Researcher: The target is a DUF29 domain-containing protein from Microcystis: METNLYEQDYYLWLEKTISLLENRQFSELDLENLIEEIKDMSRRERQKLESLLTKLLEHLLKLTYWQSKRDYNKNKWRREILNFRIQIKRIISNKKDGTYNTNLASYLTEILEQCYEDACHLFVEGYGIDKRLLSATPMGAIDQILDENWFPEFLGED

The starting nanobody, numbered sequentially along its chain, is: QVQLVESGGGLVQPGGSLRLSCAASGFTSSPEAMGWYRQAPGKQRELVARFIGRGDIDYADSVKGRFTISGDNAKNTVYLQMNSLKPEDTAVYYCNARRVAPGGGGKIDKYWGQGTQVTVSS

Modeller: All structures and binding outcomes here are computed predictions, not measurements.

Researcher: Take G53I in CDR2 with G106K/I108P in CDR3. What do the old residues touch, and is it true that the variant binds less well than the start?

Modeller: The start has no reliable placement on the target, so their contacts are unknown. True, predicted binding is weaker. The variant cannot be placed reliably either, leaving no structural explanation. The start remains the template, the design we build on.

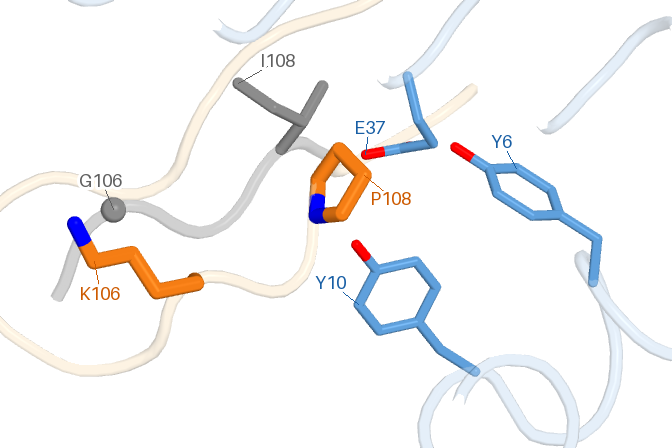
Binder mutations I108P and G106K near target Y6, Y10 and E37, with the old binder laid onto the new pose, old side chains gray, new ones orange and target residues blue. The close-ups each come from a single predicted structure, whose polar contacts are dashed; some don't hold up in repeat predictions, and the text doesn't count them.

Researcher: V100P changes a CDR3 valine with no known partner. Keep, cut or indifferent?

Modeller: Cut; predicted binding worsens. Proline restricts the backbone and removes its amide hydrogen, but the pose is too uncertain to say whether that matters.

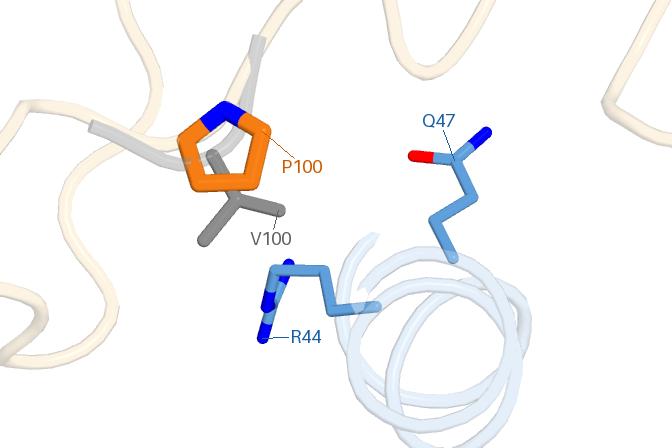
Binder mutation V100P near target R44 and Q47, with the old binder laid onto the new pose.

Researcher: How would you categorise R98T/V100Y/I108M, all at CDR3 positions without established contacts?

Modeller: Affinity-reducing, by prediction. It removes a positive charge and adds an aromatic ring, yet no dependable interface emerges, and no single mutation can be blamed.

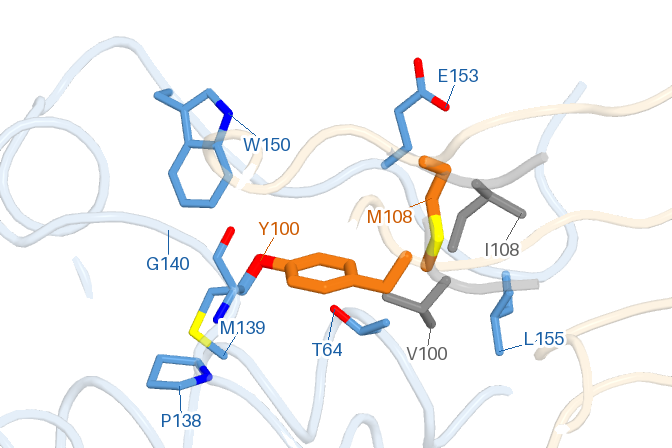
Binder mutations V100Y and I108M with target T64, M139, W150, E153 and L155.

Researcher: What would you expect from R50I in CDR2 with G106N/I108T in CDR3, again without known contacts?

Modeller: Probably weaker binding. CDR2 becomes more hydrophobic and CDR3 more polar, but the docking stays unresolved and offers no reason for the drop.

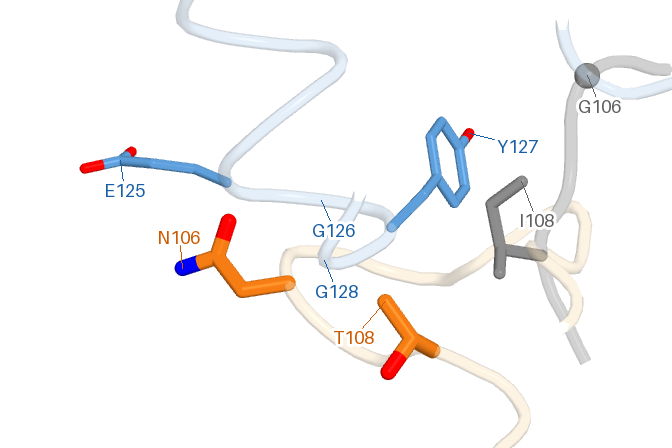
Binder mutations G106N and I108T near target E125, G126, Y127 and G128, with the old binder laid onto the new pose.

Researcher: Does R98N alone compromise binding? That arginine has no assigned partner.

Modeller: Yes, in the prediction. A long, positive side chain becomes short and neutral. Charge or reach may matter here, though no trustworthy contacts back that up.

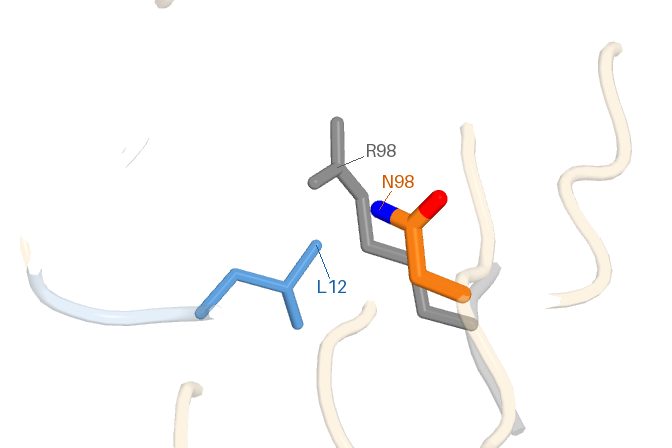
Binder mutation R98N near target L12, with the old binder laid onto the new pose.

Researcher: G105V/K107Y/K110R changes more CDR3 residues whose partners are unknown. True or false: it binds less tightly than the template?

Modeller: True, it is predicted to bind less tightly. Its position is also uncertain, so the effects of the added bulk and lost charge cannot be separated.

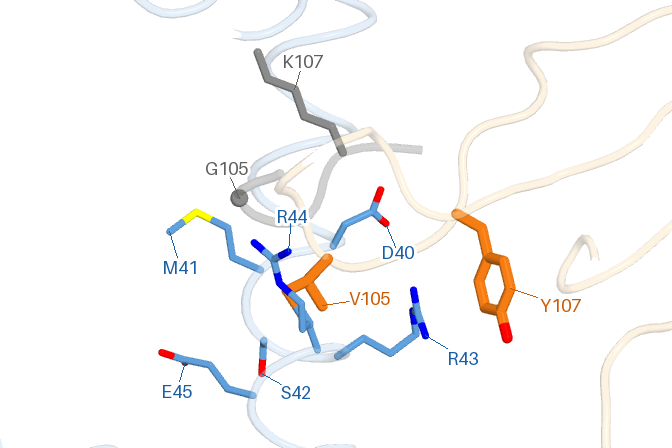
Binder mutations G105V and K107Y near target D40 through E45, with the old binder laid onto the new pose.

Researcher: Next is E32Q in CDR1 with R98K/I108V in CDR3, none with defined contacts. Does binding fall below the template's?

Modeller: No, predicted binding is far better, and a credible pose appears. Binder Q32 rests against target Y65, L133 and L155 and hydrogen-bonds to the L133 backbone. Binder K98 lies against target L155 and hydrogen-bonds to the backbone of L155 and E157. Binder V108 sits on target E153 and L155, bonding to E153 through its own backbone.

Neutral glutamine plausibly suits that hydrophobic patch better than glutamate, and it can donate a hydrogen bond to a backbone carbonyl. Still, the credit belongs to the mutations jointly. This becomes the template.

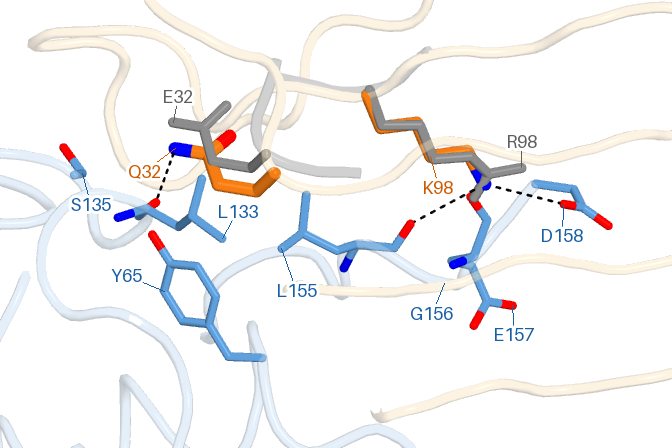
Binder mutations R98K and E32Q with target Y65, L133, L155, E157 and D158.

Researcher: Binder G53 only grazes target I129 and L133. What is your call on G53L?

Modeller: Keep; predicted binding improves. Leucine nestles against target Y65, I129, L133 and L134, probably burying hydrophobic surface that glycine leaves uncovered. Binder D56 loses a hydrogen bond to target Q67, but the balance is favorable, so L53 joins the template.

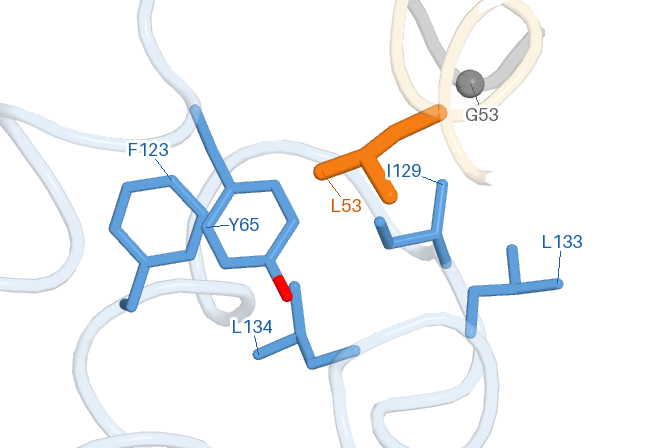
Binder mutation G53L with target Y65, F123, I129, L133 and L134.

Researcher: Categorise R50Y/D58H/K98M. Binder R50 hydrogen-bonds to target Q67 and the G156 backbone, and binder D58 leans on Q67. Binder K98 holds the target's L155 and E157 backbone and now forms a salt bridge with D158.

Modeller: Strongly affinity-reducing, as modelled. Y50 still bonds to target Q67 and reaches the E157 backbone, while H58 stays against Q67. M98 touches target L155 and G156 but has neither the hydrogen bonds nor the salt bridge. Elsewhere, binder L47 meets target E157, but binder Y37 loses target D158 and binder A33 loses target L155.

Removing positive charge beside the target's acidic tail is a likely cause, although no mutation is isolated. The template stays.

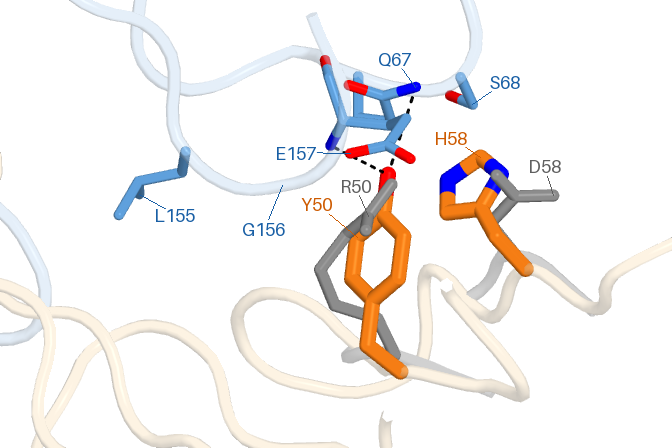
Binder mutations R50Y and D58H with target Q67, S68, L155, G156 and E157.

Researcher: What should D58I/K98R/K107Y do? D58 and K98 have those same contacts, and binder K107 makes a salt bridge with target E153.

Modeller: Probably strengthen binding. R98, the starting residue restored, keeps lysine's hydrogen bonds and salt bridge and also lies against target G156. I58 still rests on target Q67, whereas Y107 only brushes E153, giving up that salt bridge. Binder R50 gains a bond from its backbone to target Q67, and binder A33 loses touch with target L155.

Arginine's broad charged group may suit the tail, and removing aspartate may ease repulsion from an acidic target, but their shares are unknown. All three mutations enter the template.

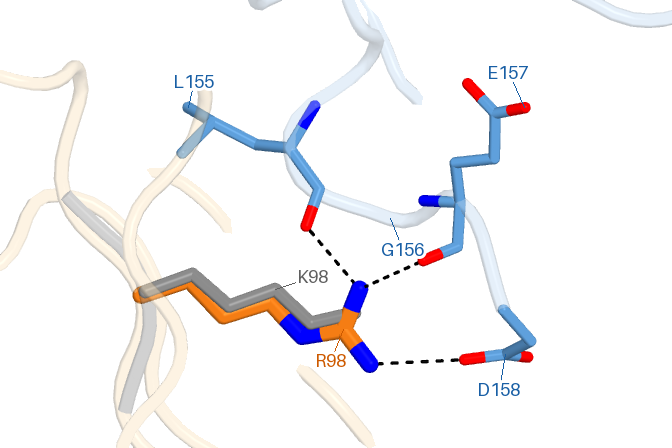
Binder mutation K98R with target L155, G156, E157 and D158.

Researcher: Does I57L/V108D/K110R compromise binding? Binder I57 hardly reaches target Q67, V108 sits on target E153 and L155, and K110 hydrogen-bonds to the target's E157 backbone.

Modeller: Yes, severely in the prediction, and the pose is no longer reliable. I suspect V108D, which would put a negative charge against a glutamate and a leucine. The other mutations are conservative, but that does not clear them. None is kept.

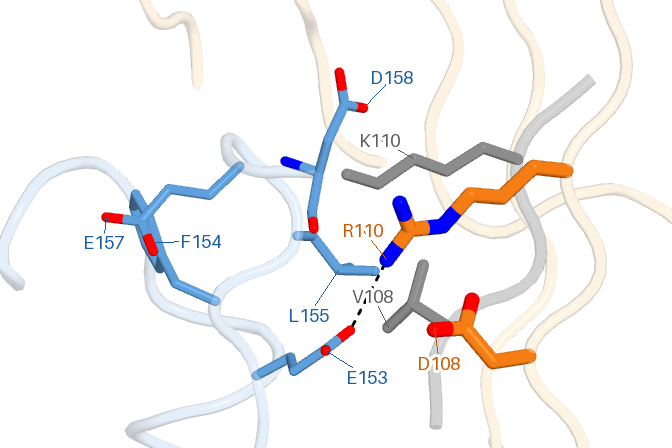
Binder mutations V108D and K110R with target E153, F154, L155, E157 and D158.

Researcher: Consider G105S/G106Y/Y107H. Both binder glycines make backbone hydrogen bonds to target M139; G105 also bonds to Q144 and W150, and G106 to E153. Binder Y107 skims E153. True or false: the variant binds less tightly?

Modeller: True, far less tightly by prediction, and the pose shifts. Binder Y106 contacts target L61, T64, S135, M139 and P152 and hydrogen-bonds to Y116, while binder H107 bonds to E153. However, S105 only grazes target M139 and W150, the glycines' backbone bonds disappear, and binder R98 loses its packing on target G156.

Glycine probably lets this loop lie close enough to pair backbones, an arrangement the new side-chain contacts do not replace. The template is unchanged.

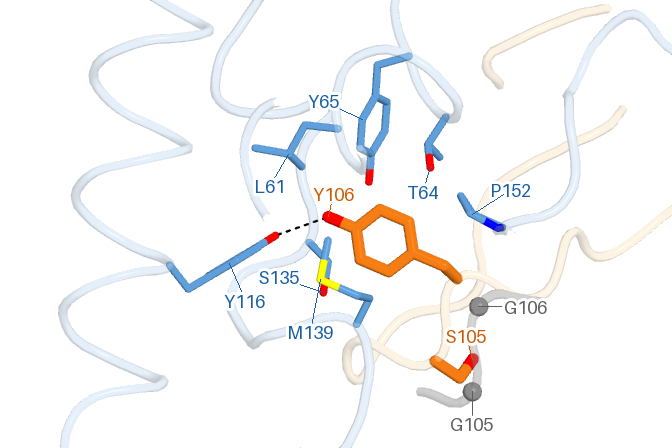
Binder mutations G106Y and G105S with target L61, T64, Y116, S135, M139 and P152.

Researcher: What about L53K/I58N/P102L? Binder L53 covers target Y65, I129, L133 and L134, I58 rests on target Q67, and P102 just reaches target T137. Does binding suffer?

Modeller: Yes, predicted binding is far worse, with no dependable placement. Lysine would bring a charge into the hydrophobic patch where leucine helps, making it the likeliest cause. Asparagine at 58 or the loss of proline's rigidity could also contribute. We keep the template.

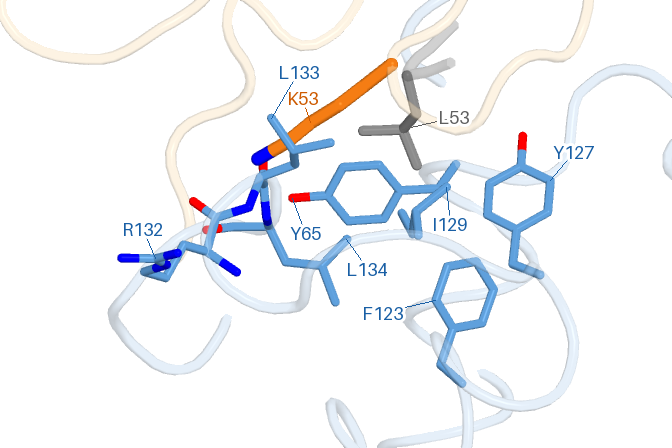
Binder mutation L53K with target Y65, F123, I129, L133 and L134, with the variant laid onto the earlier design's pose.

Researcher: Give me a call on D56Y/I57H/V108W. Binder D56 packs and hydrogen-bonds with target Q67 and S68, I57 is marginal to Q67, and V108 lies on target E153 and L155.

Modeller: Cut; predicted binding worsens greatly, and the docking becomes uncertain. Tyrosine may not fit aspartate's compact polar network, and tryptophan may be too large for valine's place. Either could disrupt the interface, and histidine's part is unknown.

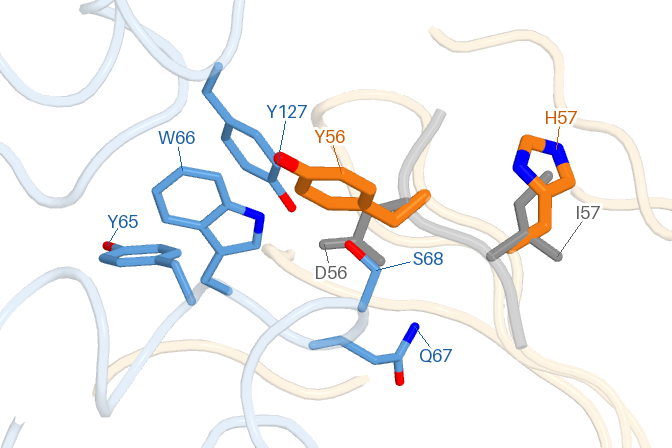
Binder mutations D56Y and I57H with target Y65, W66, Q67, S68 and Y127, with the variant laid onto the earlier design's pose.

Researcher: Binder R54, in CDR2, makes only glancing contact with target I129 and L133. How would you categorise R54T?

Modeller: Affinity-reducing, in the prediction. Threonine settles against target Y127 and I129, but other contacts go: binder R50's backbone bond to target Q67, binder I52's packing on target Y65, and binder R98's on target G156. Arginine may support the loop's position or supply useful charge, though its own contacts do not explain the result. R54 stays.

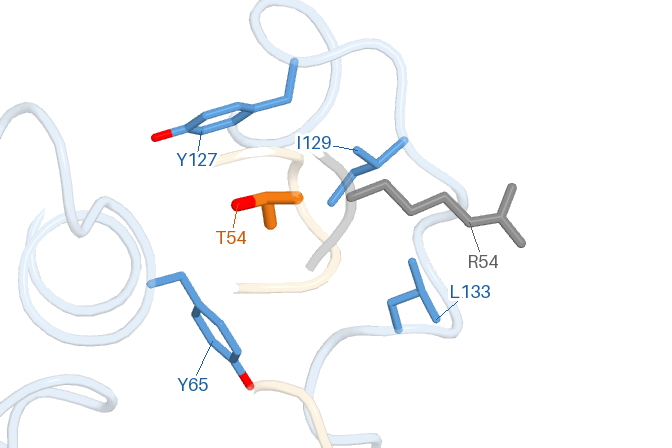
Binder mutation R54T with target Y65, Y127, I129 and L133.

Researcher: Which design comes out best overall?

Modeller: The template carrying E32Q/G53L/D58I/K107Y/I108V, with position 98 back to arginine. It has a confidently modelled interface and is predicted to bind far better than the start: QVQLVESGGGLVQPGGSLRLSCAASGFTSSPQAMGWYRQAPGKQRELVARFILRGDIIYADSVKGRFTISGDNAKNTVYLQMNSLKPEDTAVYYCNARRVAPGGGGYVDKYWGQGTQVTVSS

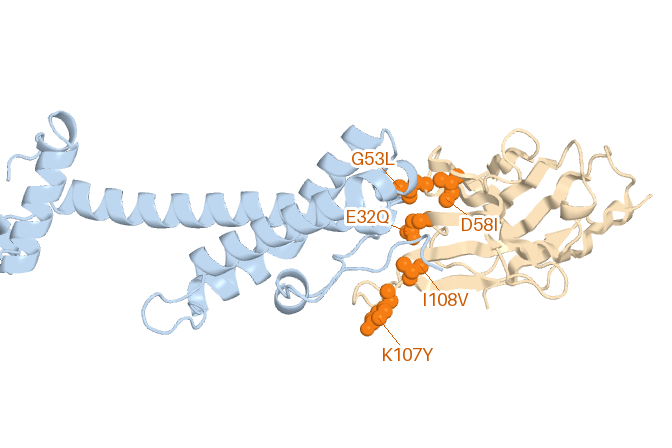
The whole final complex, with the target pale blue, the binder pale orange and side chains that differ from the start as orange spheres.

Researcher: What does this target want from a binder?

Modeller: The predictions favor hydrophobic cover around target Y65, L133 and L155, supplied by binder I52, L53, V100 and V108, with neutral Q32 bonding to the L133 backbone. They favor positive side chains at binder 50, 98 and 110 along the tail from target L155 to D158, where framework Y37 also holds D158. Compact, polar D56 suits target Q67 and S68, and glycines at binder 105 and 106 allow backbone pairing with target M139 and E153.

The predictions argue against charge at binder 53 or 108, large rings at 56, 106 or 108, and losing the positive charge at 98, though these lessons rest mostly on combined mutations. They also favor keeping R54: a replacement that gains local contacts can still cost others across the interface.